Nanobody substitutions against barstar from Marinobacter zhejiangensis

The target is barstar, a barnase inhibitor, from Marinobacter zhejiangensis; the sequence used may be a single domain of the protein. The site takes in its N-terminal loop, the strand that follows, and nearby helices and loops. The binder is a 122-residue nanobody (VHH), numbered sequentially along the chain. All structures and outcomes here are computed rather than measured, so even a plausible effect on binding is only a prediction.

Target sequence: MVMNLPPGLIKISSSQFEDVQWKEYLSEVDEIVIDGKGIVSKENIIDAIRANFPLDPPVESYNWDAISDSLWEGMDSKYRDTVVVIKGGLDFLKRNDFESYKVVMDIFSDISGSSSKKVYWLFVDSD

Starting nanobody: QVQLVESGGGLVQAGASLRLSCAASGSLSDIRLIIMGWYRQAPGKQRELVAAIPAGDGTINYADSVKGRFTISRDRAKNMVYLQMNSLKPEDTAVYYCNFFYKRDNYLYISWGQGTQVTVSS

Computed backbone of the complex, before any changes:
């Protein structure tokens, strides 16, 4: 028997992440892994979104509205629930480009709030 | 930030009862509890869920091996979670851990206690 983890924004420590017990709270999910330590700007986070997520339609610009709509549609189209593991979280983005951090966190939160498929944003703290 | 301490473990004979307690402390004023639970880990085995209670609406869940014998409950005022364990069997021997899932600033966090030993002799 497993408890269901509520979808949304989740913070865990590196030690909690390495202790595989957190996976017992999730049933069959697709996994997307991002190295957040290299993400310090709007361009960096948008590049990471384009490289790692299903976008519908593909987006070549750095326009937040286009990225937000495309990401939402791509994630909503998936067949399974998804866990997105962001190693180091977005702490470097927060420190270096706080406005972009706020925008992208709102986008992530909105995706979890839609309800077609569950999305879990797992922010793994850097040590 | 939220720290958990289990108590109430010990050595008992088969058929006896024990009541485990889990106390939450630390920075509690700006959190919202989501789910509280008890897990156990026997030597050489993986940690397994024993019982879980949602803070709000939802179903209390029990492992099949403990249904009818164990009861999870909470005291909201004291930030306490309890596990009443009746009709104990040697198979219930394990370290028992509590955990809390809670939200702060729109993030979900997980805290674990250090565990309390329960030993049931035949």
């Amino acid at each position: 028997m497993v408890m269901n983890l509520p979808p949304g924004l989740i913070k865990i420590s590196s030690s909690q992440f390495e202790d595989v017990q957190w996976k017992e709270y999730l049933s069959e999910v697709d996994e997307i892994v991002i190295d957040g330590k290299g993400i310090v700007s709007k361009e960096n986070i948008i590049d990471a979104i384009r490289a790692n997520f299903p976008l519908d339609p593909p987006v070549e610009s750095y326009n937040w509205d286009a990225i937000s709509d495309s990401l939402w549609e791509g994630m909503d189209s998936k067949y399974r629930d998804t866990v997105v593991v962001i190693k180091g979280g977005l702490d470097f983005l927060k420190r270096n480009d706080f406005e972009s951090y706020k925008v992208v966190m709102d986008i992530f939160s909105d995706i979890s709030g839609s309800s077609s498929k569950k999305v879990y944003w797992l922010f793994v703290d850097s040590d | 930030q939220v720290q958990l301490v289990e108590s109430g473990g010990g050595l008992v004979q088969a058929g006896a009862s024990l009541r485990l307690s889990c106390a939450a402390s630390g920075s509690l004023s700006d959190i919202r509890l989501i789910i509280m639970g008890w897990y156990r880990q026997a030597p050489g085995k993986q940690r397994e869920l024993v019982a879980a209670i949602p803070a709000g609406d939802g179903t209390i869940n029990y492992a099949d091996s403990v249904k009818g014998r164990f009861t999870i409950s909470r005291d909201r005022a004291k930030n306490m979670v309890y596990l009443q364990m009746n009709s104990l069997k040697p198979e219930d021997t394990a370290v028992y851990y509590c955990n809390f899932f809670y939200k702060r600033d729109n993030y979900l966090y997980i805290s674990w206690g250090q565990g309390t030993q329960v030993t049931v002799s035949s």

Each design is built on the best one so far, called the working design, and is compared with it. The starting nanobody fills that role first.

1. I35T ranks lower than the working design. The nanobody's Ile35, in CDR1, rests against target Met3, whereas threonine keeps no consistent contact with the target. Threonine is branched like isoleucine but smaller and polar, and probably offers too little nonpolar surface to the methionine. Ile35 stays.

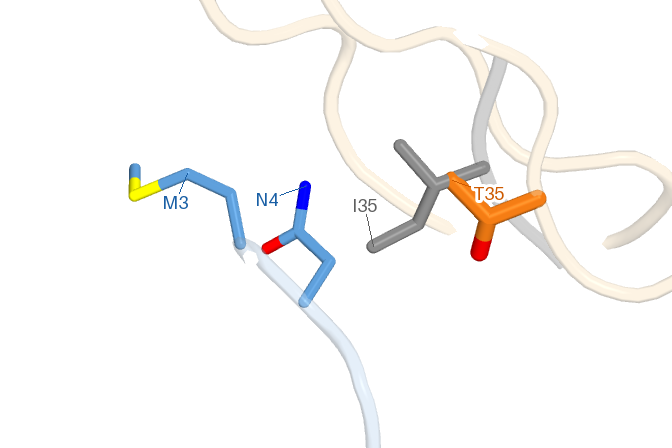
I35T near target Met3 and Asn4, with the old side chain in gray, the new one in orange and target residues in blue. Each close-up shows one of several predicted models, with close polar atoms joined by dashes; the discussion ignores those that don't recur across predictions.

2. Y109K ranks far lower. Tyr109, in the nanobody's CDR3, lies against target Lys11, and with lysine in its place the complex cannot be modelled with confidence. An aromatic ring suits the long hydrocarbon stretch of a lysine side chain. The substitution likely removes that support while bringing like charges together, and it is dropped.

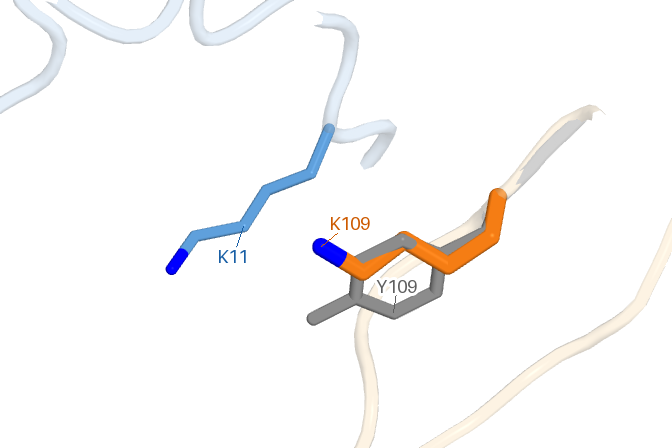
Y109K beside target Lys11, with the variant laid onto the earlier design's pose.

3. With F101K + I110S, the design ranks far lower. In the working design, CDR3 Phe101 touches target Met3 and Leu5, and Ile110 makes a backbone hydrogen bond to target Gln16. The variant has no reliable binding position. A charge among nonpolar neighbours is a plausible cause, but the effect of the serine cannot be separated from it.

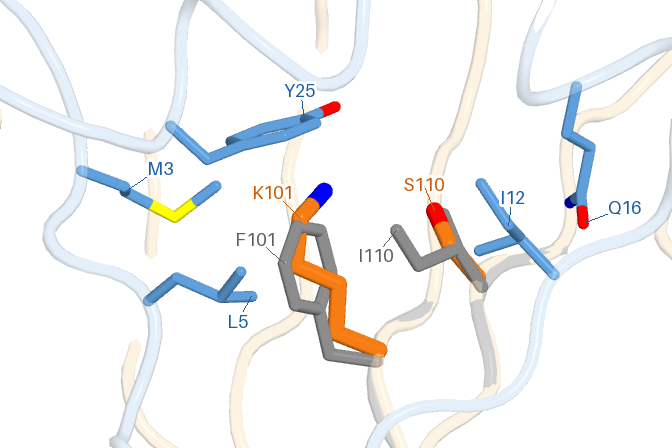
F101K + I110S overlaid on the earlier pose, with target Met3, Leu5, Ile12, Gln16 and Tyr25.

4. A52G + I110T also ranks far lower, and its placement on the target is uncertain. Ala52, in CDR2, meets target Met3, and glycine has no side chain to offer there. Threonine at nanobody position 110 could in principle keep the backbone bond to target Gln16, so the old contacts leave open which substitution does the damage.

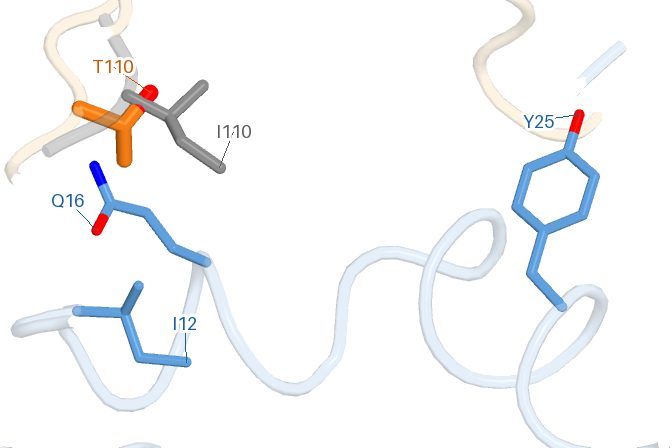
I110T with target Ile12, Gln16 and Tyr25.

5. Y107Q on its own ranks far lower. CDR3 Tyr107 nestles against target Leu9, Lys11, Met105 and Phe123, and hydrogen-bonds to the target's Tyr101. With glutamine, no dependable complex emerges. Glutamine can form hydrogen bonds too, which suggests that the broad nonpolar face of the ring is what this patch misses.

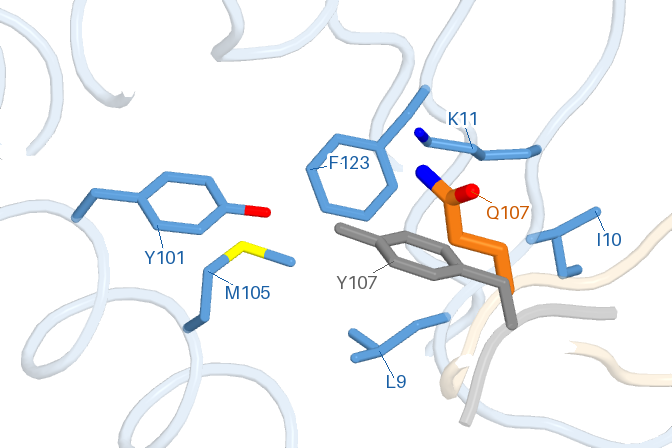
Y107Q placed on the earlier pose, among target Leu9, Lys11, Tyr101, Met105 and Phe123.

6. The pair F101R + I110T ranks far lower, again without a trustworthy pose. Arginine, like lysine in design 3, puts a positive charge where the nanobody's Phe101 met target Met3 and Leu5. Both results fit a preference for an aromatic residue there, although both designs also replace Ile110.

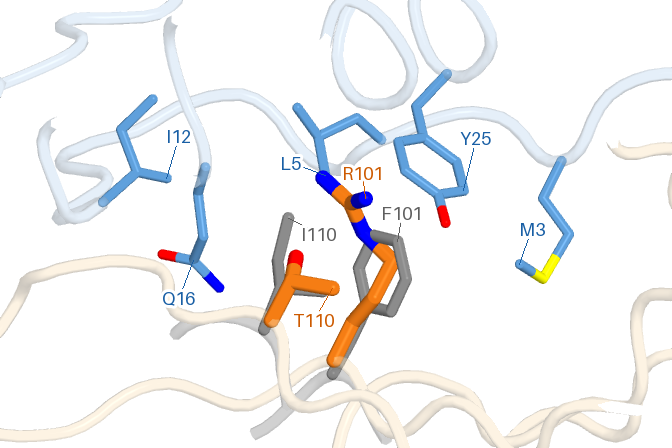
F101R + I110T overlaid on the earlier pose, near target Met3, Leu5, Ile12, Gln16 and Tyr25.

7. I34E + Y107Q ranks far lower than the working design. Ile34, in CDR1, only grazes target Pro6, while Tyr107 covers the patch around target Leu9 and Phe123. The variant cannot be placed confidently. Since Y107Q alone has a similar outcome, all this shows about the glutamate is that it brings no rescue.

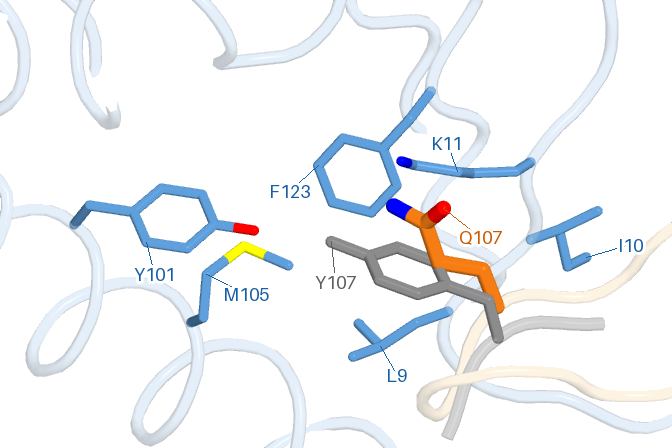
Y107Q on the earlier pose, with target Leu9, Lys11, Tyr101, Met105 and Phe123.

8. Combining N61D + Y107R + L108G + I110V gives a design that ranks far lower and has no clear binding position. Asn61, in CDR2, has no regular target contact to lose, but the other substitutions all fall at the CDR3 interface. The nanobody's Leu108 touches target Pro6 and Ile10, and its backbone hydrogen-bonds to the backbones of target Leu9 and Lys11, much as neighbouring strands do. Glycine may loosen that pairing, and arginine replaces the adjacent ring with a charge. No single substitution can be blamed.

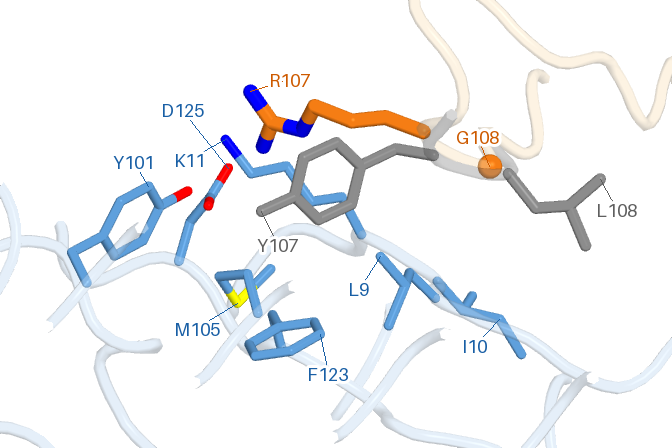
Y107R + L108G laid onto the earlier pose, with target Leu9, Ile10, Lys11, Tyr101, Met105 and Phe123.

9. Y107H ranks far lower. Histidine keeps an aromatic ring at this CDR3 position, yet the complex is no longer modelled reliably. Its ring is smaller and more polar than tyrosine's, and is probably a poor partner for target Leu9, Met105 and Phe123. Aromatic character alone appears insufficient.

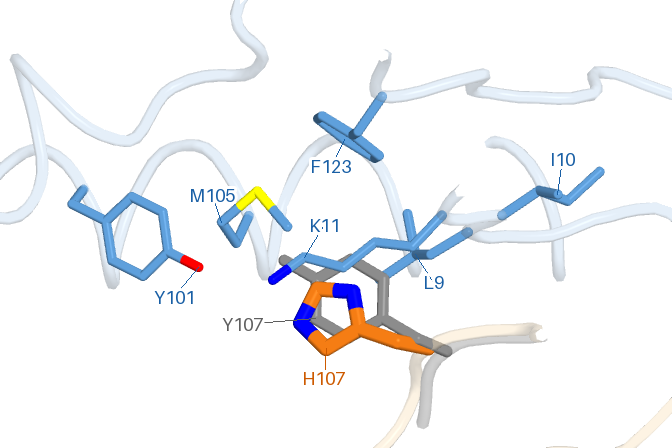
Y107H overlaid on the earlier pose, among target Leu9, Lys11, Tyr101, Met105 and Phe123.

10. For Y109D + I110H, the design ranks far lower. The nanobody's Tyr109 had lain along target Lys11, with Ile110 bonded through its backbone to target Gln16; the variant finds no convincing pose. Aspartate might be expected to attract the lysine, but it lacks the ring's packing surface. Together with design 2, this hints that packing matters more than charge here, though the histidine may also contribute.

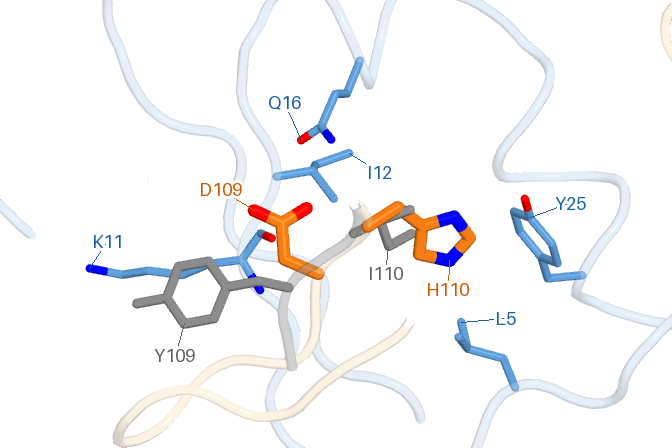
Y109D + I110H on the earlier pose, near target Lys11, Ile12, Gln16 and Tyr25.

11. I35L + Y107L ranks lower. The nanobody's Leu35 still meets target Met3, and Leu107 keeps target Leu9, Met105 and Phe123 but loses the contact with Lys11 and the hydrogen bond to the target's Tyr101. The drop is milder than with glutamine or histidine at 107, consistent with a patch that wants nonpolar surface and is better covered by a large ring. Leu35 may share in the cost, and neither substitution is kept.

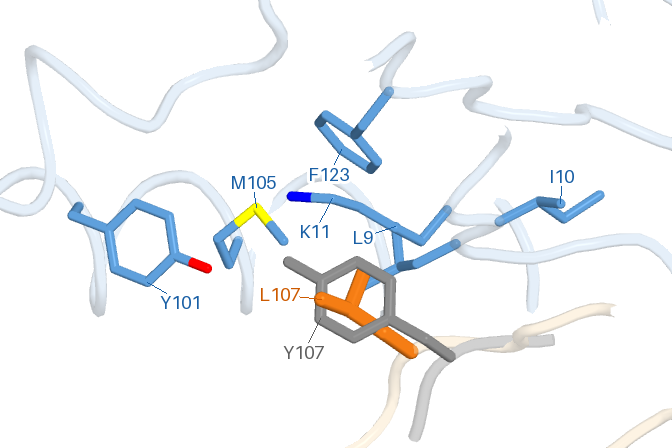
Y107L with target Leu9, Lys11, Tyr101, Met105 and Phe123.

12. N99W ranks lower. Asn99, at the base of CDR3, has no persistent target contact in the working design, and the tryptophan variant cannot be positioned with confidence. The contacts do not explain the result; the bulky double ring may simply fit badly here.

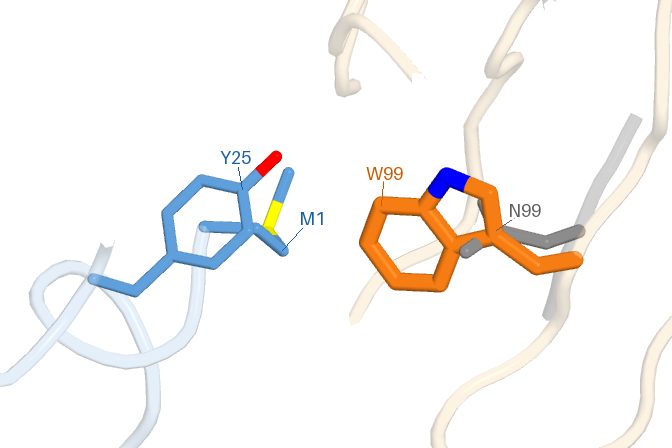
N99W near target Met1 and Tyr25.

13. Y107F ranks higher. The nanobody's Phe107 keeps the packing against target Leu9, Lys11, Met105 and Phe123, and gives up the hydrogen bond to the target's Tyr101. That bond is evidently dispensable in this setting, and the six-membered ring seems to do the main work, although the contacts do not show why losing the hydroxyl helps. This becomes the working design.

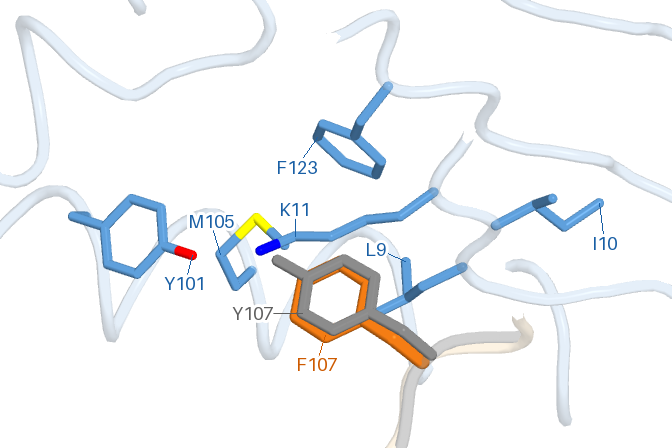
Y107F among target Leu9, Lys11, Tyr101, Met105 and Phe123.

14. Against the new working design, I35W + A52I ranks far lower. The nanobody's Trp35 loses the contact with target Met3, while Ile52 retains it. Its Phe101 picks up target Pro6, but framework residues Tyr39, Arg47 and Leu49 lose their contacts with target Tyr25, Gln21 and Met3, respectively. Enlarging both side chains around the methionine probably crowds it and shifts the nanobody. Ile35 and Ala52 stay.

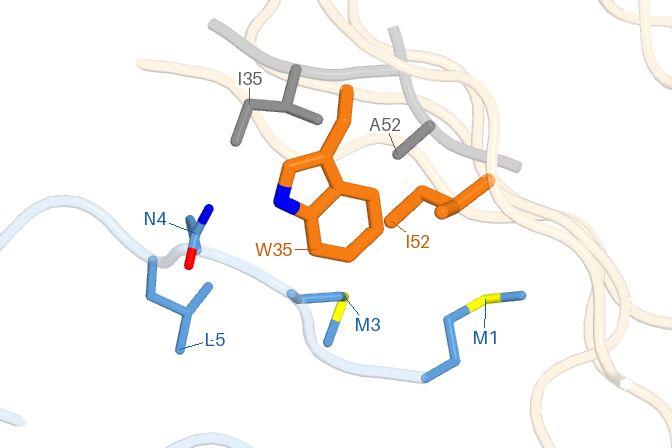
I35W + A52I beside target Met1, Met3, Asn4 and Leu5.

15. N99Y + F101W ranks far higher. In the working design, the nanobody's Asn99 now hydrogen-bonds to target Tyr25, and Tyr99 preserves that bond. Phe101 had touched target Met3, Leu5 and Tyr25; Trp101 leaves Met3, keeps the others, reaches Val20 and Trp22, and adds a hydrogen bond to Tyr25. Elsewhere, the nanobody's Ile34 settles against target Pro6, Arg47 trades its packing on target Gln21 for a salt bridge with Asp19, and Tyr39 loses target Tyr25. The larger ring at 101 plausibly fills this nonpolar area better, but neither substitution is tested alone. Both are carried forward.

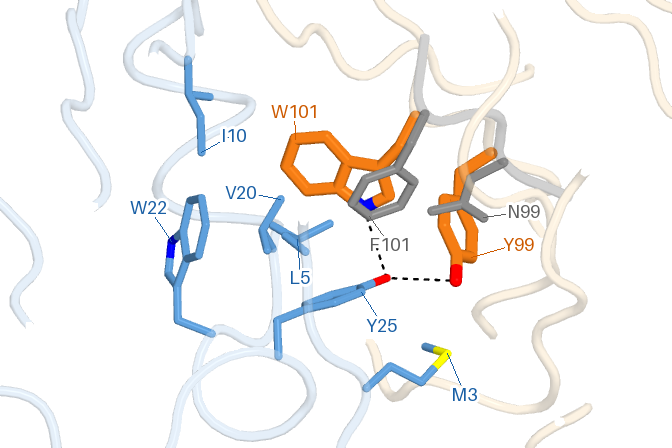
N99Y + F101W with target Met3, Leu5, Val20, Trp22 and Tyr25.

16. A52V + N61L + W101T + I110H ranks far lower, with no reliable pose. In the working design, the nanobody's Ala52 and Asn61 both touch target Met3, and Ile110 lies against target Ile12 and Gln16. Threonine at 101 is much too small to span target Leu5, Val20, Trp22 and Tyr25 as tryptophan does. That loss is a likely cause, but the other substitutions may add to it, and all are dropped.

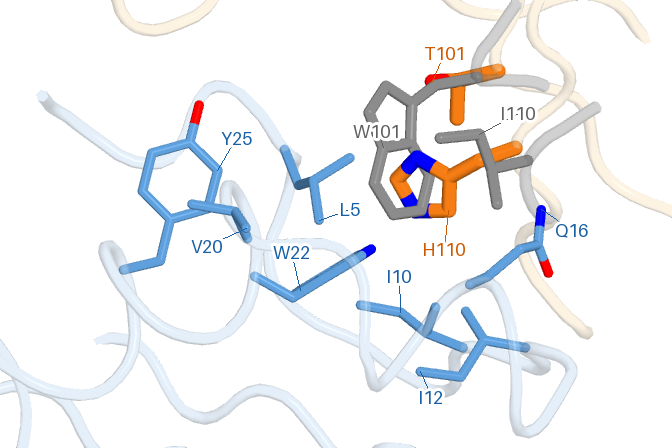
W101T + I110H near target Leu5, Ile12, Gln16, Val20, Trp22 and Tyr25.

17. With P54S + I60T + F107Y + L108M, the design ranks higher. In CDR2, Ser54 and Thr60 just brush target Met3, where their predecessors had no lasting contact. In CDR3, Tyr107 restores the hydrogen bond to the target's Tyr101. Met108 keeps the backbone pairing and the contacts with target Pro6 and Ile10, exchanging Leu5 for Gly8. The nanobody's Asn61 gains a hydrogen bond to the backbone of target Val2, Tyr99 now packs against target Tyr25, and Ile110 reaches target Val20, while Trp101 loses Val20 and Leu49 loses target Met3. The gain belongs to the set, so it does not show that tyrosine beats phenylalanine at 107. All of these substitutions are kept.

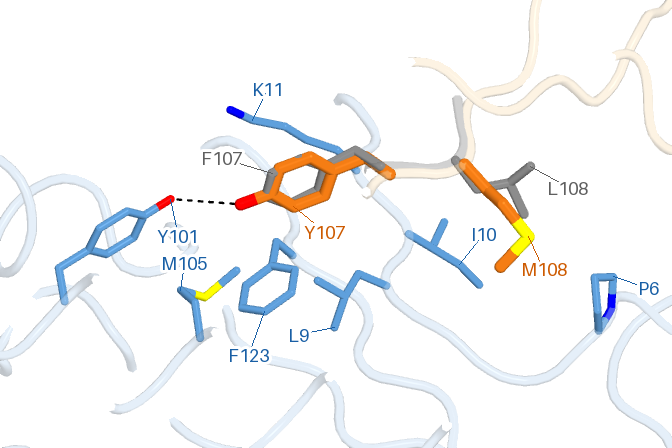
F107Y + L108M with target Pro6, Leu9, Ile10, Lys11, Tyr101, Met105 and Phe123.

Design 17 is the best overall. It ranks far higher than the starting nanobody, and its interface is predicted with confidence. Its net changes are P54S + I60T + N99Y + F101W + L108M.

Final nanobody: QVQLVESGGGLVQAGASLRLSCAASGSLSDIRLIIMGWYRQAPGKQRELVAAISAGDGTTNYADSVKGRFTISRDRAKNMVYLQMNSLKPEDTAVYYCYFWYKRDNYMYISWGQGTQVTVSS

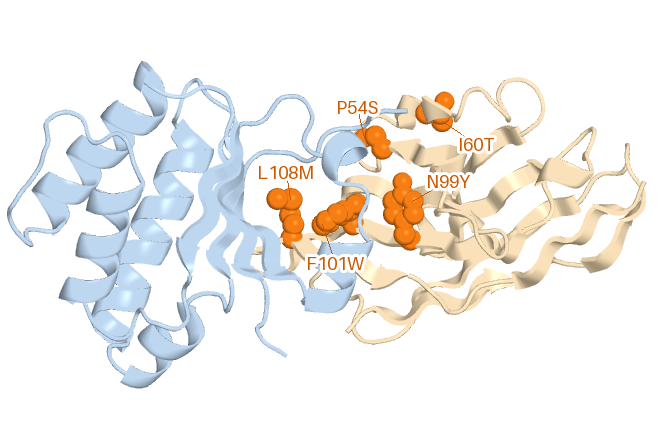
The whole final complex, with the target in pale blue, the nanobody in pale orange and side chains that differ from the start as orange spheres.

For this target, the predictions favor a CDR3 that pairs with the backbone of the first strand and covers the surface on either side with large, mostly aromatic side chains. Nanobody position 107 suits phenylalanine or tyrosine against target Leu9, Met105 and Phe123. Position 108 carries leucine or methionine over target Pro6 and Ile10, and position 109 keeps tyrosine along target Lys11. The best designs combine the nanobody's Tyr99 and Trp101 around target Tyr25, with the tryptophan also reaching target Leu5 and Trp22. Isoleucine is the safest choice at nanobody position 110, though it is never replaced on its own.

Around target Met3, the predictions favor the nanobody's nonpolar Ile35 and small Ala52. The framework supports the final interface, with Arg47 forming a salt bridge to target Asp19 and with Leu49 and Trp112 packing against the target nearby. The changes to avoid in the nanobody are glutamine or histidine at 107, lysine at 109, threonine at 35 and tryptophan at 99. On the weaker evidence of combined substitutions, the predictions also disfavor charged or small residues at 101, charges at 107 and 109 generally, glycine at 108, and added bulk at 35 and 52 together.